Target, an mRNA interferase from Chloroflexota: MARAPLRGEVWTVDLSPTRGDEQDLIRPAVVISSDSFNRSAAGLVMVLPVTRTRREIPFHVEVRPPEGGLRSTSYVLCDQIRTVAKERLGARRGEIAAMTMNRVAERLRVLLEL

Starting antibody Fv: VH: QVQLVQSGAEVKKPGSSVKVSCKASGGTIRDSKISWVRQAPGQGLEWMGWIVSILDYTNYAQKFQGRVIITADESSNTAYMELNSLKSEDTAVYYCAKEEIYVEDDYVILQNIGMDIWGQGTMVTVSS VL: DIVLTQTPLSLPVSLGDQASISCRSSQSLLRSDGNNYLHWYLQKPGQSPKLLIYKASNRASGVPDRFSGSGSGTDFTLKISRVEAEDLGVYFCSQTYDHNRITFGAGTKLELK

In silico complex, binder last:
């Protein structure tokens, strides 16, 4: 059994659609779901995609290498929550720093009015 | 020119395991998606799974989930397929096959253009 | 899983004949990029499969122009304009529309009458 991903970790994820027009892409993503949810029988994980594209959007959180195992300055897309099956997660790349995760959490609280 | 050379034929007993190697030459396995496909005698082709070596990312056909392990070793430029708990119906020729991918930093774009380079195949016979 | 149905399963020919092989998919293989993710392979006797046609109609490197692929959505055809002895073998269609569940047709054996 592969170990459950933990909140704040960066994993390689297949975010490809099962169908449709999205490009088939395997990319880094930050786990934002709780450790207990990630271990649950639901078999699901909630993630935020990571991109190298800077768009000057306040809900995109910058991460600089080597944080999260990333090789280039990257941006966590807090406005693009994805729920995926755990089998779509590949290798663990690392984890983001607690301060960075706090910034991510702040953006999510604003976006979701929590 | 990239070539894939597989390990030799194997004869196995039911309940045992087999590990087939697939060594690349003329190119690197790192920048590749390697699929494993088998063919029982007189039968068609059956996809077993693939690995994207640079990401150590694997995907397995449901039929083989829990019995197959696909790995890659960049230092030896070799991919491996291990099939456990062998049964007589696992008697087949096992092929590795390569498909191009596009790698950009931490990202892999899957081209999905088919398997353009195939190994020579490895006969695995499972008999008591 | 996406099921690919090939017809005929056996195709006896004389050298110089035109040959036509059909592959029908249980669902559309056409993506919004305009490509059909259907491919054709030839496995000659005693050899590994070789890619002939990718994305329905594109010949792979080194494939003679007597091979052509056509079709879209669910229905695809491979044609050989003039069969040569080196073309004998088993032809498989395959889809990568679902790259997590790659499937093959059962094969069509092209053989001499």
């Amino acid at each position: 059994m592969a170990r459950a991903p933990l909140r704040g970790e960066v994993w390689t994820v297949d975010l490809s659609p099962t169908r449709g027009d999205e490009q088939d892409l395997i990319r880094p993503a930050v786990v934002i779901s709780s450790d207990s949810f990630n271990r649950s029988a639901a078999g699901l994980v909630m993630v935020l995609p990571v991109t190298r594209t800077r768009r000057e959007i306040p809900f995109h959180v910058e991460v600089r290498p080597p944080e999260g195992g990333l090789r280039s300055t990257s941006y966590v897309l807090c406005d693009q929550i994805r729920t995926v099956a755990k089998e779509r997660l590949g290798a663990r790349r690392g984890e983001i720093a607690a301060m960075t995760m706090n910034r991510v959490a702040e953006r999510l609280r604003v976006l979701l009015e929590l | 020119q990239v070539q894939l050379v597989q390990s030799g034929a194997e004869v196995k007993k039911p309940g045992s395991s087999v590990k087939v190697s697939c060594k690349a030459s003329g190119g690197t396995i790192r920048d590749s998606k390697i699929s494993w496909v088998r063919q029982a005698p007189g039968q068609g082709l059956e996809w077993m799974g693939w690995i994207v070596s640079i990401l150590d990312y694997t995907n397995y056909a449901q039929k083989f989930q829990g019995r197959v392990i696909i790995t890659a070793d960049e230092s030896s430029n070799t991919a491996y397929m291990e099939l456990n708990s062998l049964k007589s119906e696992d008697t087949a020729v096992y092929y590795c096959a390569k498909e191009e991918i596009y790698v950009e930093d931490d990202y892999v774009i899957l081209q999905n253009i088919g398997m353009d380079i195939w190994g020579q195949g490895t006969m695995v016979t499972v008999s008591s | 899983d996406i099921v690919l149905t090939q017809t005929p399963l056996s195709l006896p020919v004389s050298l110089g004949d035109q040959a036509s092989i059909s592959c029908r998919s249980s669902q559309s293989l056409l993506r919004s990029d305009g490509n059909n993710y259907l491919h054709w392979y030839l496995q000659k006797p005693g050899q590994s499969p070789k890619l002939l046609i990718y994305k329905a109609s594109n010949r792979a490197s080194g494939v003679p122009d007597r091979f052509s692929g056509s079709g879209s959505g669910t229905d695809f055809t491979l044609k050989i304009s003039r069969v040569e002895a080196e073309d004998l073998g088993v032809y498989f269609c395959s889809q990568t529309y679902d790259h997590n569940r790659i499937t093959f047709g059962a094969g069509t054996k092209l053989e001499l009458k």

The site spans the target's strand residues T12, D14, I26 and R27, the loop around D24, a basic patch of R52, R71 and R93, and helical E87 and R88. Binder residues are marked VH or VL and numbered sequentially along each chain; unmarked residues belong to the target. All structures and binding effects here are computed, and none is an experimental measurement. Each mutant is built on and compared with the incumbent, the best design so far.

## Mutant 1

VH E to W at position 104, with VL Q to E at 27 and H to N at 99, gives a large predicted loss. VH E104 forms a salt bridge with R52, VL H99 hydrogen-bonds to D14 and D24, and VL Q27 has no stable contact. The mutant cannot be placed reliably, so the cause is unresolved.

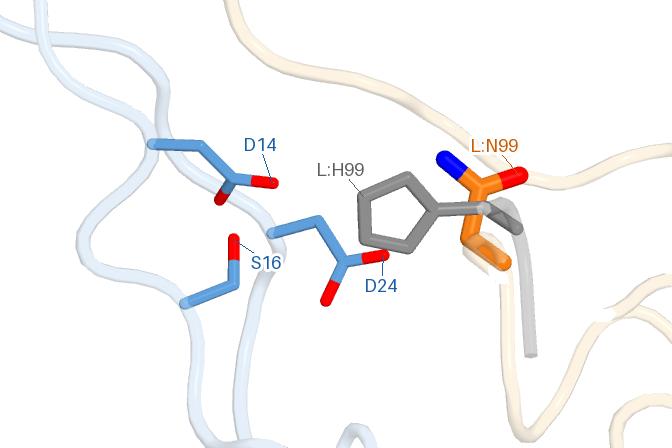
VL H to N at position 99 near D14, S16 and D24, with the old side chain gray, the new orange and target residues blue. Dashes in these pictures mark polar contacts in a single prediction; only those that persist from model to model count as bonds in the text.

## Mutant 2

VH L to K at position 110 is predicted to bind far worse. Leucine pairs its backbone with D24 and rests against D24 and I26. No dependable pose emerges for lysine, whose charge probably suits I26 poorly despite the acid nearby.

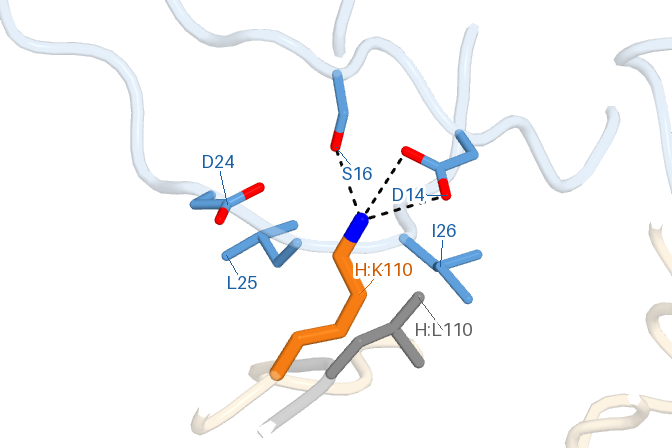
VH L to K at position 110, with D24, L25 and I26.

## Mutant 3

With VH Y to F at position 57, D to Y at 105 and Y to R at 107, computed binding goes down. VH F57 keeps the packing but lacks the hydroxyl for a hydrogen bond to the R88 backbone. VH Y105 gives up a salt bridge to R52. VH R107 trades broad packing and backbone hydrogen bonds along V50 to R52 for a position beside the like-charged R27. Any of these could contribute.

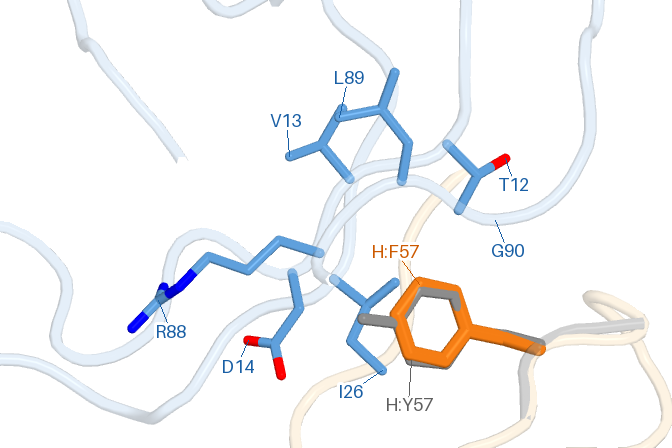
VH Y to F at position 57, with T12, D14, I26 and R88.

## Mutant 4

Alone, VH Y to D at position 57 brings a large predicted loss. The tyrosine lies against T12, D14, I26, R88 and G90. The mutant's placement is uncertain, but a short acid presumably cannot cover this surface and may repel D14.

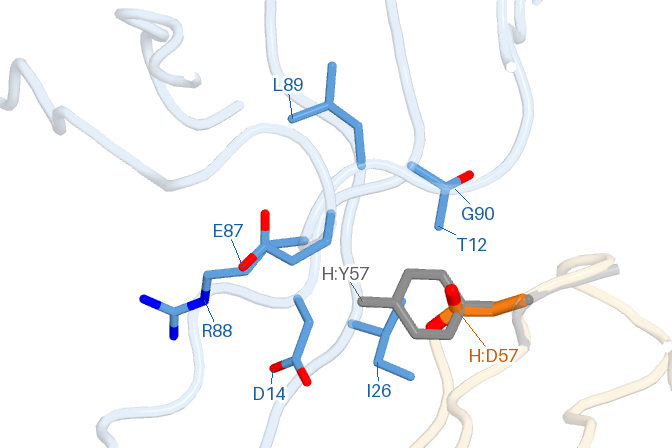
VH Y to D at position 57, laid onto the earlier pose near D14, I26 and R88.

## Mutant 5

VL N to R at position 100 is predicted to bind better. Asparagine only grazes D14, whereas arginine forms a salt bridge with it, hydrogen-bonds to the E87 backbone and lies against R88. These contacts apparently outweigh the like charge of R88. This mutant becomes the incumbent.

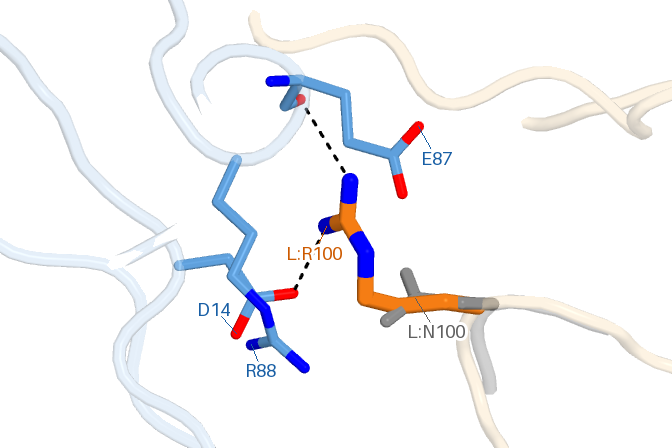
VL N to R at position 100, with D14, E87 and R88.

## Mutant 6

Three VH substitutions, E to S at position 104 and I to T at both 109 and 113, yield a predicted gain. VH S104 replaces the salt bridge to R52 with a hydrogen bond, VH T109 keeps Q23 but leaves L25, and position 113 stays without a stable contact. VH D106 and VH Y107 gain packing while VH D105 loosens, so the loop may settle better overall. All three are carried forward, with no way to divide the credit.

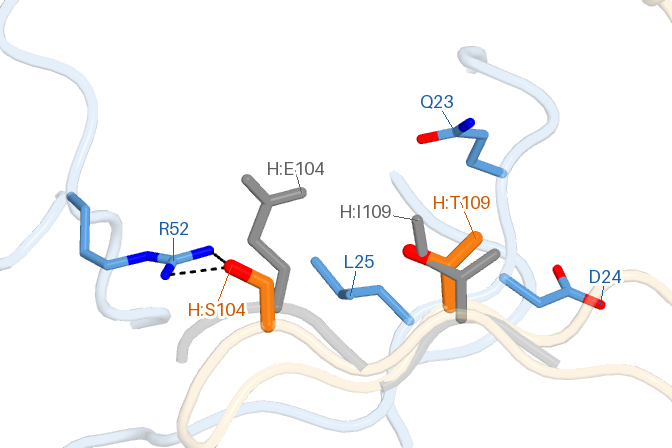
VH I to T at position 109 and E to S at 104, with Q23, L25 and R52.

## Mutant 7

Computed binding falls sharply with VH D to N at position 106 plus VL D to T at 33 and R to P at 100. Neutral VH N106 lies against P28 and loses the salt bridges to R71 and R93. VL P100 loses the bridge to D14, and VL T33 only brushes E22. Removing charge pairs on both sides of the site is a likely cause.

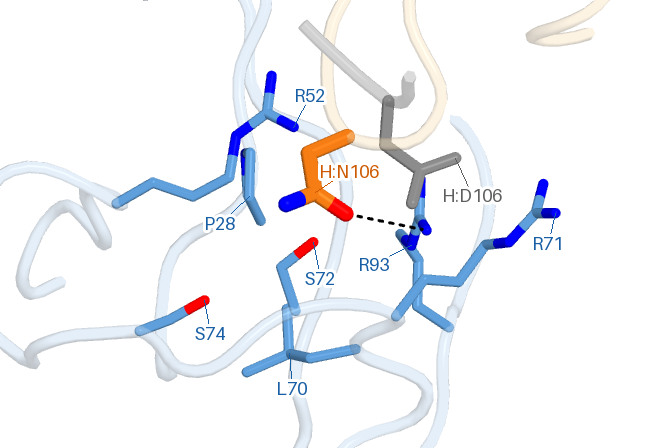
VH D to N at position 106, with P28, R71 and R93.

## Mutant 8

VH Y to F at position 107, with VL R to N at 31 and R to H at 100, is predicted to bind much worse. VH F107 retains most of the packing but not the hydrogen bond to the V50 backbone. VL N31 gives up the D24 salt bridge, and VL H100 offers D14 a hydrogen bond in place of a charge pair. VL R101 also loses its bridge to E87, so the cost may be cumulative.

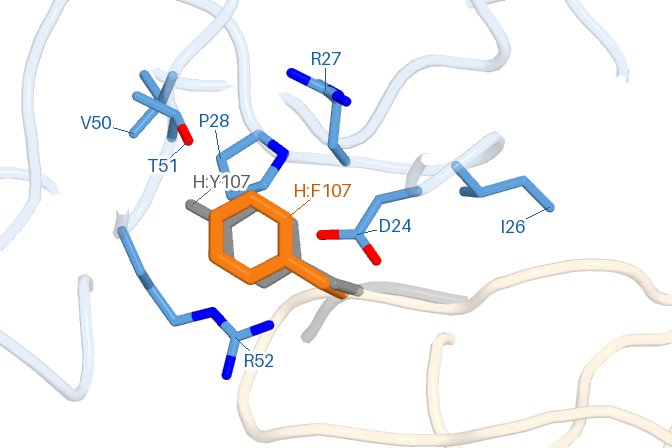
VH Y to F at position 107, with R27, V50, T51 and R52.

## Mutant 9

VH L to F at position 55 and D to E at 105, with VL R to V at 101, produce a predicted loss. VH F55 adds T12 to its I26 contact, and position 105 remains marginal. VL V101 cannot pair with E87, and VH D106 loses its bridge to R93, which together may outweigh the added packing.

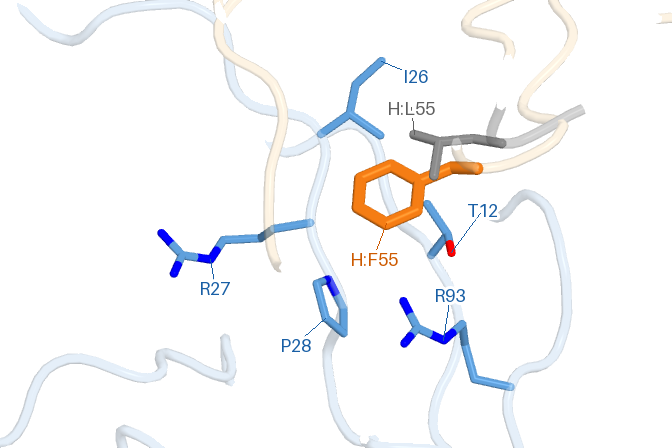
VH L to F at position 55, with T12 and I26.

## Mutant 10

For VH N to L at position 112, with VL Y to W at 37 and R to K at 100, computed binding goes far down. VH L112 loses the hydrogen bond to D24, and VL W37 loses a faint touch on E22. VL K100 still bridges to D14, but both it and VH Y57 lose contact with R88. Keeping that charge pair does not seem enough to offset the other changes.

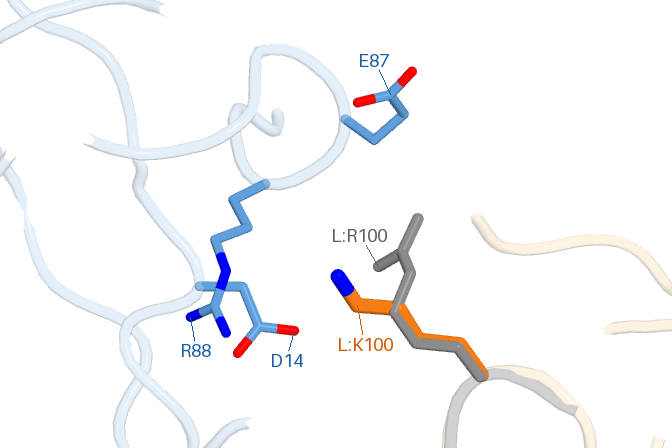
VL R to K at position 100 near D14, E87 and R88, with the old binder laid onto the new pose.

## Mutant 11

VH I to T at position 54 together with D to G at 105 is predicted to bind better. Neither residue at 54 makes a lasting contact, and glycine, like the incumbent's aspartate, only skims R52. The contacts do not explain the result. Both substitutions join the incumbent.

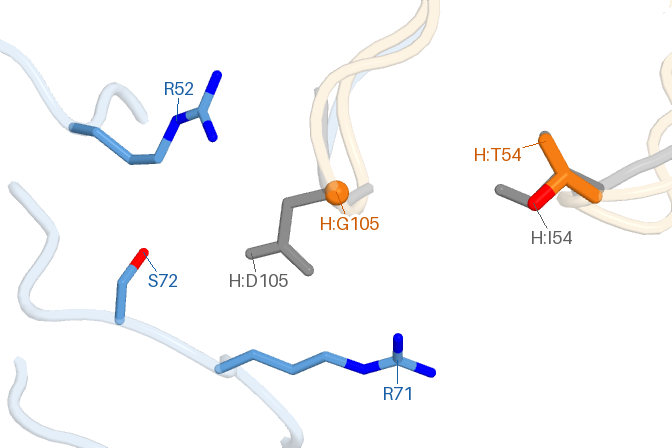
VH D to G at position 105 and I to T at 54, with R52, R71 and S72.

## Mutant 12

A large predicted loss follows VH Y to W at position 107 and V to I at 108, with VL H to R at 99. In the incumbent, VH Y107 fits among R27, P28 and V50 to R52, VH V108 pairs its backbone with I26, and VL H99 bonds to D14 and D24. All three replacements are larger and may crowd the site, though no trustworthy pose is available to show it.

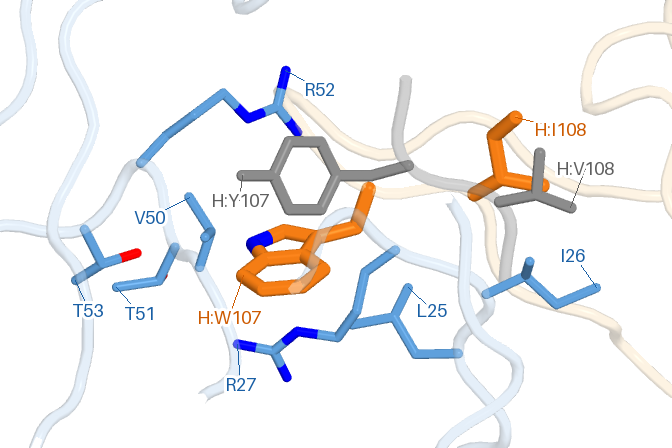
VH Y to W at position 107 and V to I at 108, laid onto the earlier pose near I26, R27 and R52.

## Mutant 13

VH Y to S at position 57 with T to I at 109 is predicted to bind far worse. VH S57 touches only I26, abandoning D14, R88 and G90, and new contacts from VH L55 and VH D56 to A91 do not appear to compensate. VH I109 meets Q23 as threonine does, making the missing ring the likelier cause.

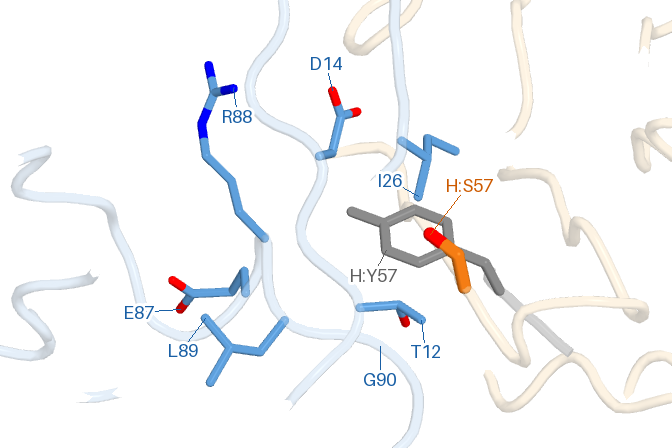
VH Y to S at position 57, with D14, I26, R88 and G90.

## Mutant 14

With VH Y to W at position 57 and VL R to H at 31, computed binding drops steeply. VH W57 covers the same residues but loses the hydrogen bond to the R88 backbone, and VL R100 loses its bond to the E87 backbone. VL H31 reduces the D24 salt bridge to a hydrogen bond. Either substitution could be responsible.

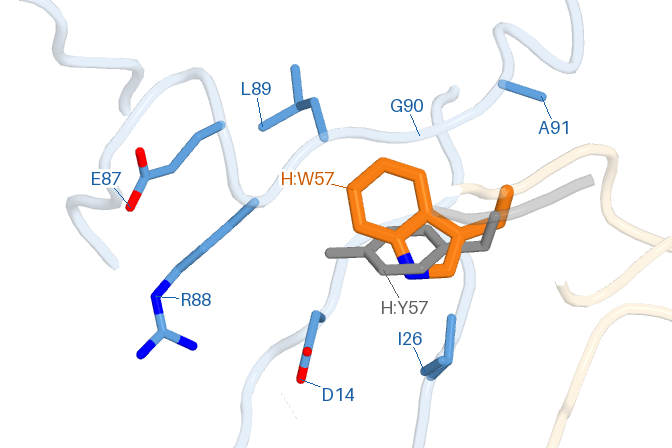
VH Y to W at position 57, with D14, I26, R88 and G90.

## What the target wants

The best design is mutant 11, a large predicted gain over the start, with a confidently modelled interface: VH: QVQLVQSGAEVKKPGSSVKVSCKASGGTIRDSKISWVRQAPGQGLEWMGWIVSTLDYTNYAQKFQGRVIITADESSNTAYMELNSLKSEDTAVYYCAKEEIYVSGDYVTLQNTGMDIWGQGTMVTVSS VL: DIVLTQTPLSLPVSLGDQASISCRSSQSLLRSDGNNYLHWYLQKPGQSPKLLIYKASNRASGVPDRFSGSGSGTDFTLKISRVEAEDLGVYFCSQTYDHRRITFGAGTKLELK

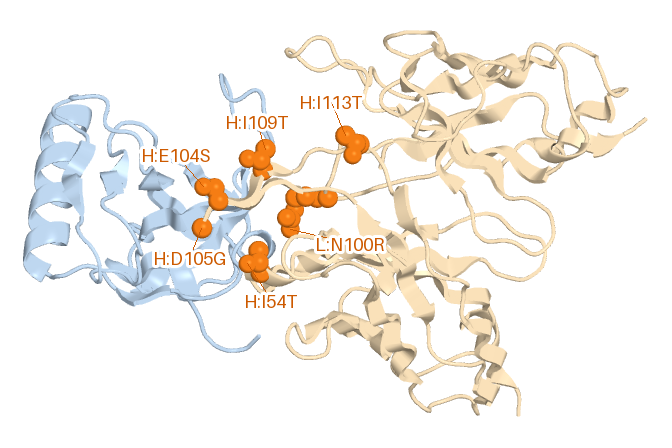
The final complex, target pale blue and binder pale orange, with side chains that differ from the start as orange spheres.

The predictions favor tyrosines at VH 57 and 107, which combine broad packing with hydrogen bonds to the backbones of R88 and V50. Every mutant replacing either ranks lower, though only aspartate at 57 is tested alone. I26 is covered by hydrophobic VH W50, L55 and L110, while VH V108 and L110 pair with the target's backbone.

Around this core, the models favor complementary charges: aspartate at VH 106 for R71 and R93, and arginines at VL 31, 100 and 101 for D24, D14 and E87. VL H99 and VH N112 add hydrogen bonds to D24. Among these, only VL R100 has its predicted benefit isolated. Near R52, small neutral residues at VH 104 and 105 can replace acids.

The clearest things to avoid are aspartate at VH 57 and lysine at VH 110. Combined substitutions also argue against removing the anchoring salt bridges or enlarging either tyrosine.